Scientist: The site on this DUF7674 domain-containing protein from Curtobacterium is mostly helical, with greasy side chains lying among acidic and other polar ones. How does a nanobody cover the grease without leaving charged groups buried and unpaired?

The target is: MTPNKWGEQFVAKHPEYKHLLDDPVNWDDNQDLMEHLFLGDIVIQISAAYRLDPTDARIQKTLDDLEIDYASGEEWLQNAIAVSFVESLGRRSPIVGLLGPELRQVAREMLHVK

The starting nanobody is: QLQLVESGGGLVQAGGSLRLSCTASGSPANWGWFRQGPGKEREFVAYILVVSGSTYYADSVKGRFTISRDNAKNTLYLQMNSLKSEDTAVYYCAAKSEEQPYGHVWGKGTRVTVSS

In silico complex, binder last:
């Protein structure tokens, strides 16, 4: 699976991120999605959403699908989710407490959380 | 509201160096450098995810350009070494923040001209 196809499928399931595919910042000169920047932008958006409403169902839906994609994804996708999503949350983010089992283990290793 | 001001552009000979600065008037979370050459579309140069500290570079600048930041000055830098004529462009700073999570805020740019 390519980053372009993954990003399009992810946005199809999570239309709140469609604007990220329209943002030229997230695309390189070859029209390839820059998955690390895309995931970094998702962190900013769900962090803002959590601050407005911690019970926003879209937050948990995002986290659930990232858990699935990490658990079943190719190495490039696992690395992007670990480095640009989980690590970018930061050790103090309350969203770390909402991560599923696979991503919680990544957070233990990269952010030194319990 | 997040505002960005670039500086440090100028005329330089091929093989030379320049350092660009981008000062923010807010709290950027993720930010980076983009450029637009004559007759070209704007392209990615370098980006930093502030919380993790991870940096990313376009293939065309890897090994020559270095992105960094100074939190005390709220300033992003682009150190450009071994400059080539194809690096001639207007360089833009762009940033995102939790206060403005939809879209990036852009500076007005600083011009870099590399003469052969």
């Amino acid at each position: 699976m390519t980053p372009n196809k993954w990003g399009e499928q992810f946005v199809a399931k999570h239309p709140e991120y469609k604007h990220l595919l329209d943002d030229p910042v997230n695309w390189d000169d070859n029209q390839d999605l820059m998955e690390h920047l895309f995931l970094g932008d998702i962190v900013i958006q769900i962090s803002a959403a959590y601050r407005l409403d911690p019970t926003d169902a879209r937050i948990q839906k995002t986290l659930d699908d990232l858990e699935i994609d990490y658990a079943s994804g190719e190495e490039w996708l696992q690395n992007a989710i670990a480095v640009s999503f989980v690590e970018s949350l930061g050790r103090r983010s309350p969203i770390v407490g909402l991560l599923g089992p696979e991503l919680r283990q990544v957070a233990r290793e990269m952010l030194h959380v319990k | 509201q997040l505002q960005l001001v670039e500086s440090g552009g100028g005329l330089v000979q091929a093989g030379g160096s320049l350092r660009l600065s981008c000062t923010a008037s807010g709290s950027p979370a993720n930010w980076g450098w983009f450029r637009q050459g004559p007759g070209k579309e704007r392209e990615f140069v370098a980006y930093i995810l502030v919380v993790s500290g991870s940096t990313y570079y376009a293939d065309s600048v890897k090994g020559r350009f270095t992105i960094s930041r100074d939190n005390a000055k709220n300033t992003l830098y682009l150190q450009m070494n071994s400059l080539k004529s194809e690096d001639t462009a207007v360089y833009y700073c762009a940033a995102k923040s939790e206060e403005q999570p939809y879209g990036h805020v852009w500076g007005k740019g600083t011009r870099v001209t590399v003469s052969s």

Colleague: Every structure and outcome here is computed, with nothing measured in a lab. Numbering runs sequentially along each chain, not by an antibody scheme. All mutations are in the binder, and each mutant is compared with the baseline, the best design so far.

Scientist: Take A29W with H104W. A29 rests on target I44, while H104 hydrogen-bonds to target D23 and touches V25. What happens?

Colleague: The modelled interaction gets much weaker, so the starting design stays. The mutant has no reliable placement from which to read contacts. Either tryptophan may be too bulky, but their effects can't be separated.

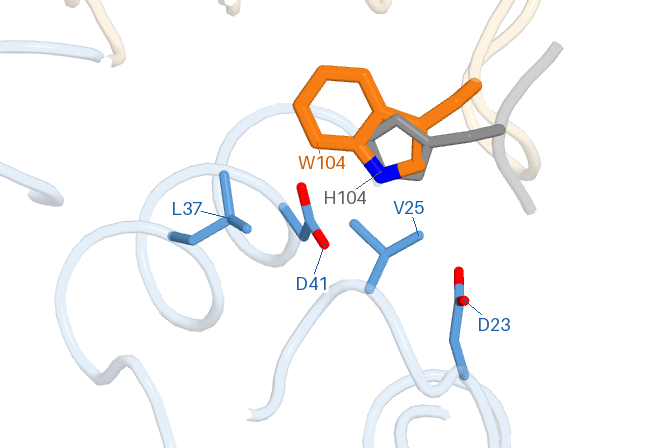
H104W is shown near target D23, V25, L37 and D41, with the old side chain gray, the new one orange and target residues blue. The close-ups each come from a single predicted structure, whose polar contacts are dashed; the text goes by what most predictions agree on, which may be fewer bonds.

Scientist: What about V51L with P101N? V51 lies against target S88, and P101 against target A48.

Colleague: That pair weakens the modelled interaction greatly and is dropped. Where the binder sits becomes uncertain. Losing proline's rigidity could loosen its loop, though the larger leucine could also be responsible.

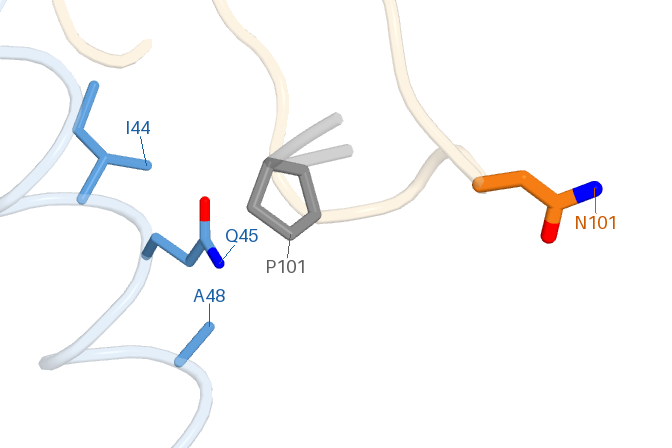
P101N is overlaid on the earlier design's pose, beside target I44, Q45 and A48.

Scientist: And V51E with E98A? Besides the valine at target S88, this changes a glutamate that forms a salt bridge with target R51.

Colleague: The modelled interaction gets weaker, and neither is kept. E51 touches target S88 and G90, but A98 only grazes target I44, A48 and R51. The missing salt bridge is a plausible cause, although the new charge at 51 may contribute.

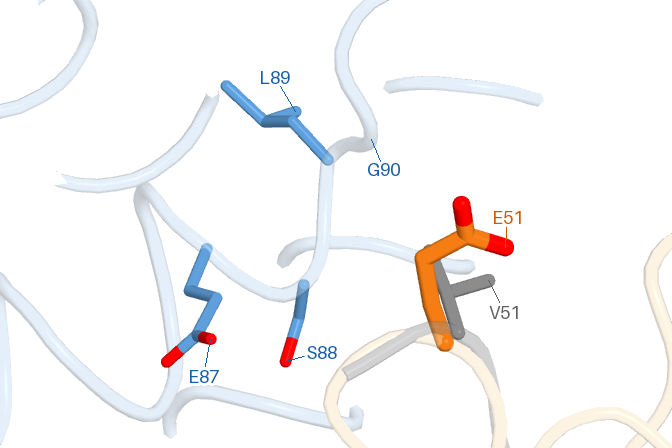
V51E appears with target E87, S88, L89 and G90.

Scientist: Y102 leans on target H19 and Q45. What does Y102Q do alone?

Colleague: It gives a weaker modelled interaction, so tyrosine stays. Glutamine hardly reaches either residue, and a new backbone hydrogen bond between binder E98 and target R51 doesn't compensate. The broad ring probably supplies contact that a slim amide can't.

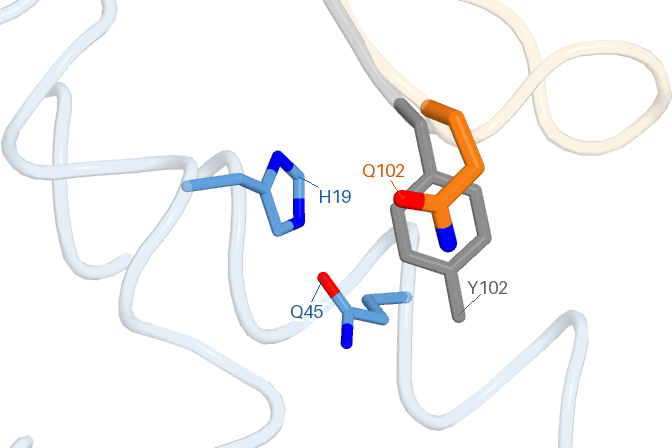
Y102Q is drawn beside target H19 and Q45.

Scientist: Suppose that tyrosine becomes another ring, Y102H, together with G103H. G103 just brushes target H19 and D23.

Colleague: The modelled interaction again comes out weaker, and the baseline stands. H102 touches target Q45 and makes a backbone hydrogen bond with H19, while binder H103 finds no lasting partner. The smaller ring may cover less surface, or the loop may need glycine's flexibility.

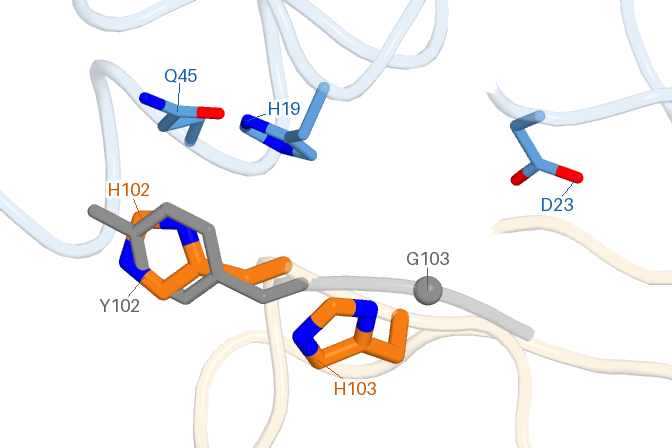
Y102H and G103H are shown with target H19, D23 and Q45.

Scientist: How about Y47F with H104Y? Y47 sits on target L37, and H104 meets target D23 and V25.

Colleague: The modelled interaction gets stronger, and this becomes the baseline. F47 still contacts L37. Y104 keeps V25 but now touches and hydrogen-bonds to target D41, which also gains a hydrogen bond from binder N30. Better pairing of that carboxylate may help, as may a less polar ring beside L37, but neither mutation is isolated.

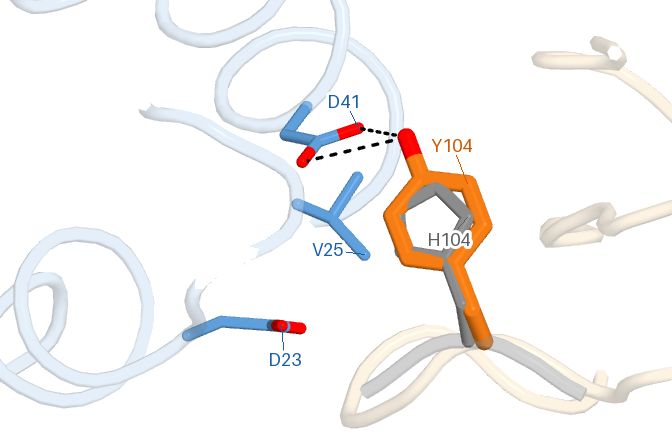
H104Y appears among target D23, V25 and D41.

Scientist: From there, consider P28V with F47Y. P28 has no consistent target contact, and F47 rests on target L37.

Colleague: The modelled interaction is far weaker, so both are discarded. V28 finds no steady partner either, and Y47 keeps L37. Binder E98 and P101 gain contacts, but N30 loses its hydrogen bonds to target G40 and D41, and binder L49 leaves G40. Proline may have braced the loop carrying N30, or the restored hydroxyl may shift the fit.

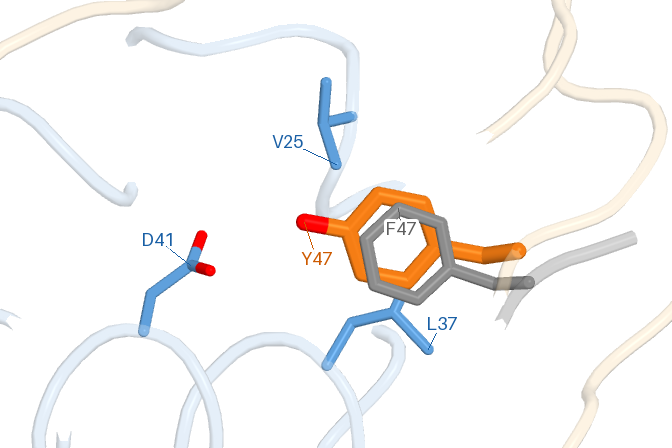
F47Y is drawn with target V25, L37 and D41.

Scientist: S97 only skims target I44. What follows from S97L?

Colleague: A large weakening of the modelled interaction, so serine stays. Leucine makes no stable target contact, and its neighbour E98 loses target S47 and R51, salt bridge included. The bigger side chain probably displaces the loop, which suggests that a residue can matter while scarcely touching the target.

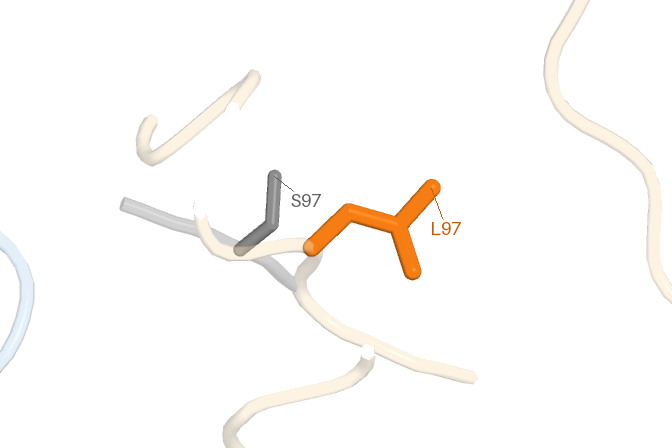
S97L is shown with no target residue close enough to draw.

Scientist: What if that serine changes by S97D, alongside Y104F? Y104 touches target V25 and hydrogen-bonds to D41.

Colleague: The modelled interaction gets much weaker, and the pair is set aside. No trustworthy arrangement emerges. Phenylalanine lacks the hydroxyl that bonded to D41, and aspartate adds negative charge near an acidic surface, so either could be at fault.

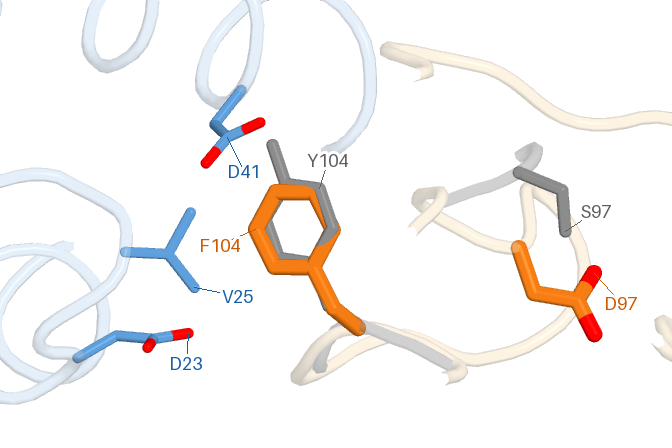
Y104F and S97D are overlaid on the earlier design's pose, with target D23, V25 and D41.

Scientist: Then S52D with Y102W? S52 touches target E87, and Y102 lies by target H19.

Colleague: These also leave the modelled interaction far weaker, with no dependable binding geometry, and aren't kept. Aspartate could be repelled by E87, and tryptophan might not fit the tyrosine's space.

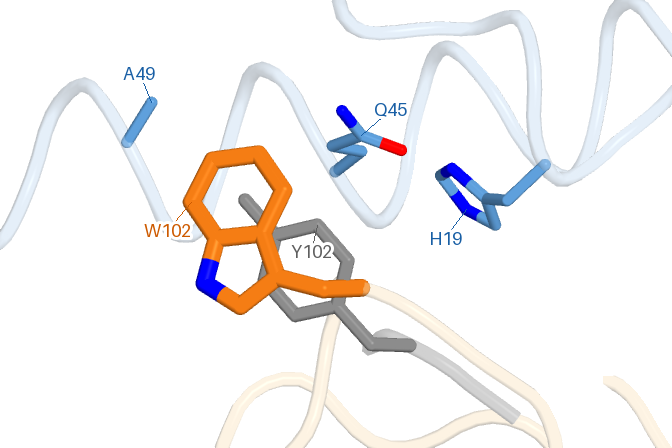
Y102W appears beside target H19, Q45 and A49.

Scientist: How do N30P and F47L fare? N30 hydrogen-bonds to target D41 and the G40 backbone and touches I44, while F47 covers target L37.

Colleague: The modelled interaction weakens sharply, leaving the baseline unchanged. The complex is too uncertain to assign contacts. Proline removes the amide and constrains the backbone, while leucine gives up a flat ring, and either change might spoil the fit.

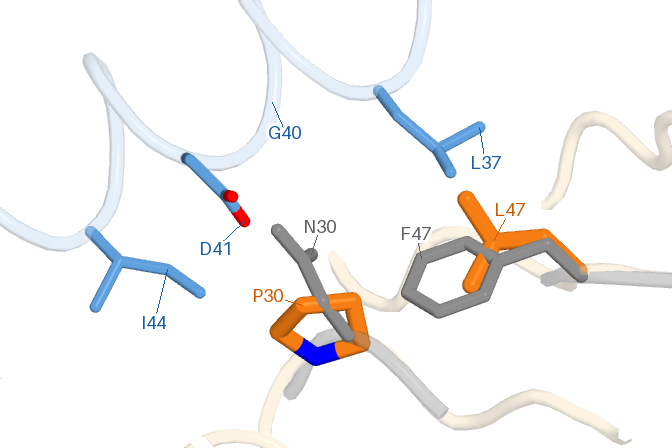
N30P and F47L are overlaid on the earlier design's pose, near target L37, G40, D41 and I44.

Scientist: Consider A29M with K96R. Both old residues touch target I44, and K96 forms a salt bridge with target D41.

Colleague: The modelled interaction is about the same, so the baseline stays. M29 touches I44, and R96 keeps lysine's contacts while adding a salt bridge to target D23. That addition brings no evident gain, perhaps because pairing charges also costs them their surrounding water.

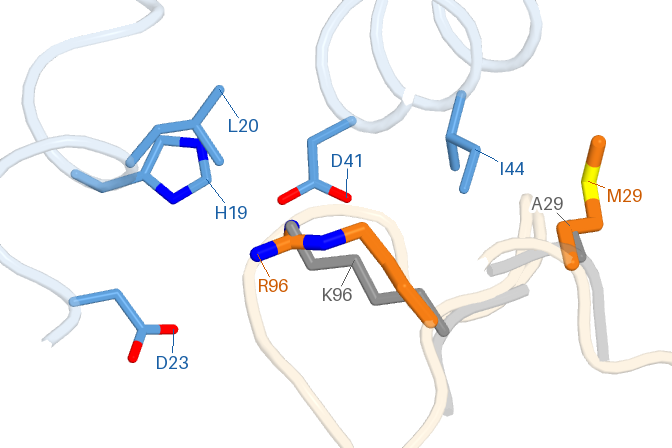
K96R and A29M are shown with target H19, L20, D23, D41 and I44.

Scientist: Y56 lies against target H36 and hydrogen-bonds to it and to S84. What does Y56F do?

Colleague: It strengthens the modelled interaction and joins the baseline. F56 stays against H36 without the hydrogen bonds, and binder E98 loses some close contact with target R51. Those losses don't explain the gain. Possibly the hydroxyl's bonds never repaid the cost of taking it out of water.

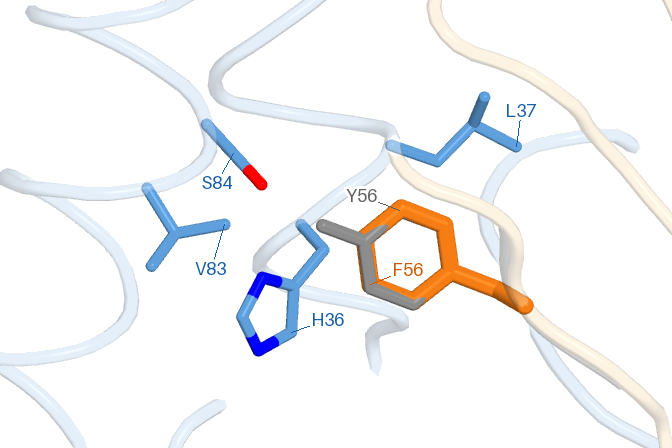
Y56F is drawn with target H36, L37, V83 and S84.

Scientist: What about N30L with P101V? N30 has its hydrogen bonds to target G40 and D41 and its contact with I44, and P101 touches target A48.

Colleague: The modelled interaction gets stronger, and both are carried forward. L30 lies across target L37, D41 and I44, V101 meets target I44 and Q45, and binder F47 now reaches target H36. Binder L49, K96 and Y102 lose contact with target G40, I44 and Q45, respectively. Fuller nonpolar cover of L37 and I44 probably outweighs the losses, though the credit can't be divided.

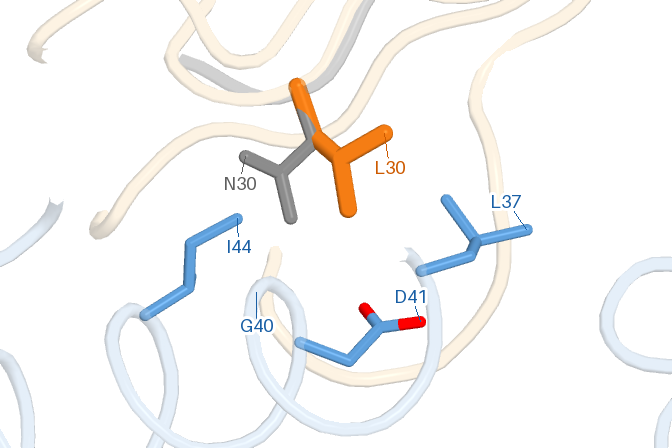
N30L appears with target L37, G40, D41 and I44.

Scientist: F56 rests against target H36. How does F56M compare?

Colleague: Its modelled interaction is much weaker, so phenylalanine stays. Methionine still touches H36, but binder F47 no longer does. Being nonpolar seems insufficient here, and a rigid, flat ring may be what organizes this patch.

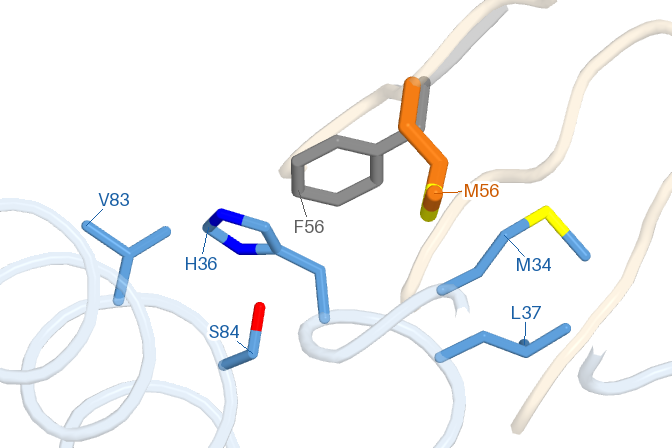
F56M is shown among target M34, H36, L37, V83 and S84.

Scientist: And restoring the starting residues with L30N and F47Y? L30 covers target L37, D41 and I44, and F47 touches target H36 and L37.

Colleague: The modelled interaction gets weaker, so L30 and F47 remain. N30 recovers its hydrogen bonds, but Y47 loses H36. Binder K96 regains target I44 and Y104 closes on target D41, yet K96's salt bridge and binder E98's backbone bond with target R51 disappear. This fits a preference for nonpolar side chains around L37, without showing which position matters more.

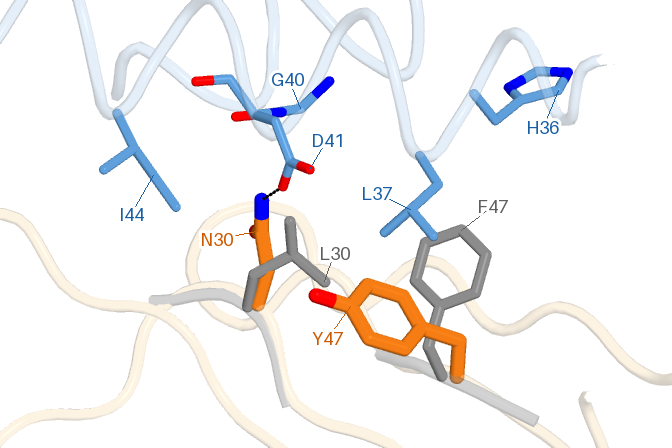
L30N and F47Y are drawn with target H36, L37, G40, D41 and I44.

Scientist: L30 touches target D41 as well as L37 and I44, and S52 touches target E87. What happens with L30K and S52K?

Colleague: The modelled interaction becomes far weaker, and neither is kept. K30 forms a salt bridge with D41 and hydrogen-bonds to target N26 and the L37 backbone, while K52 pairs with E87 and touches target V83. Despite these and other new contacts, position 30 loses I44, binder F47 loses target H36, and E98 loses its backbone bond. The charge pairs probably can't repay the lost nonpolar contact and the cost of burying lysine.

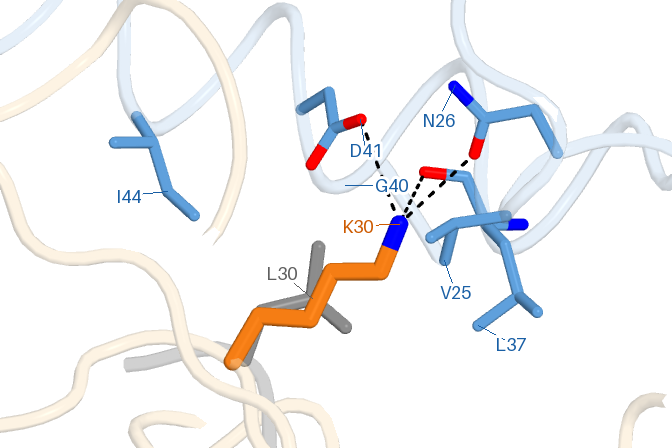
L30K appears with target V25, N26, L37, G40, D41 and I44.

Scientist: Take A29L with F56N. A29 touches target I44, and F56 touches target H36.

Colleague: Together they make the modelled interaction much weaker, and the baseline holds. Both new residues keep those partners, while binder E98 loses target S47. Loss of the ring is the likelier cause, given F56M, but L29 can't be excluded.

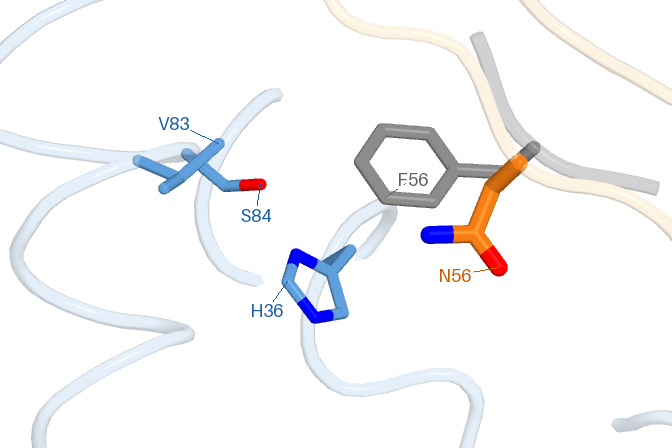
F56N is shown beside target H36, V83 and S84.

Scientist: What does S97T do, where serine just grazes target I44?

Colleague: The modelled interaction is essentially unchanged, and serine is retained. Threonine grazes I44 in the same way. Set beside the leucine and aspartate mutants, this suggests that a small, uncharged side chain suits the position.

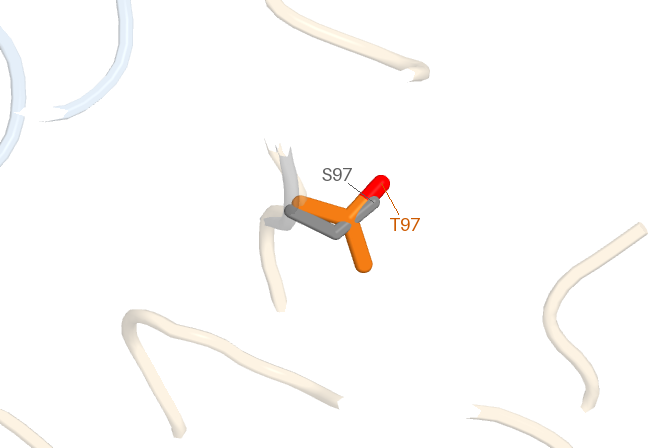
S97T is shown without target residues, as none is close enough.

Scientist: Which design comes out best overall?

Colleague: The one carrying N30L, Y47F, Y56F, P101V and H104Y. Its modelled interaction is far stronger than the starting design's, and its interface is predicted with confidence.

Its sequence is: QLQLVESGGGLVQAGGSLRLSCTASGSPALWGWFRQGPGKEREFVAFILVVSGSTFYADSVKGRFTISRDNAKNTLYLQMNSLKSEDTAVYYCAAKSEEQVYGYVWGKGTRVTVSS

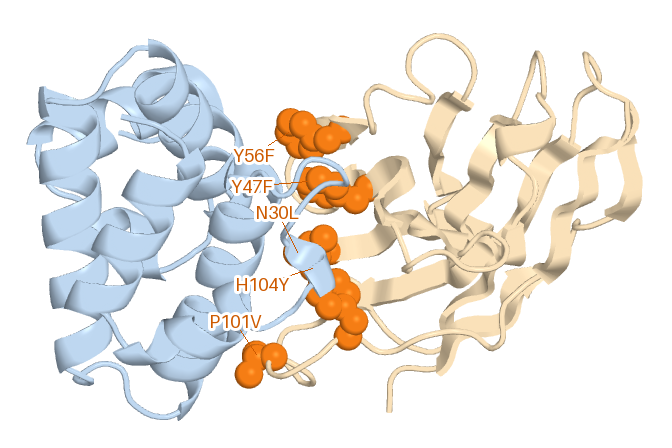
The whole final complex has the target in pale blue and the binder in pale orange, with side chains that differ from the start as orange spheres.

Scientist: So what does this target want from a binder?

Colleague: The predictions favor nonpolar cover over target H36, L37 and I44, supplied by phenyl rings at binder 47 and 56 and aliphatic side chains at 30 and 101. The evidence is cleanest for F56, since the others arrive in pairs. Around that patch, they favor partners for the target's charges, with binder K96 and Y104 at target D41 and binder E98 at target R51. Arginine at 96 appears tolerated. They also favor tyrosine at 102 against target H19, and serine or threonine at 97.

They argue against a hydroxyl or a missing ring at 56, leucine at 97 and glutamine at 102. Less certainly, because the mutations come paired, they disfavor tyrosine at 47, lysine or proline at 30, charge at 52, and tryptophan at 29, 102 or 104. An extra hydrogen bond or salt bridge is no guarantee of stronger predicted binding here, especially when it costs nonpolar contact.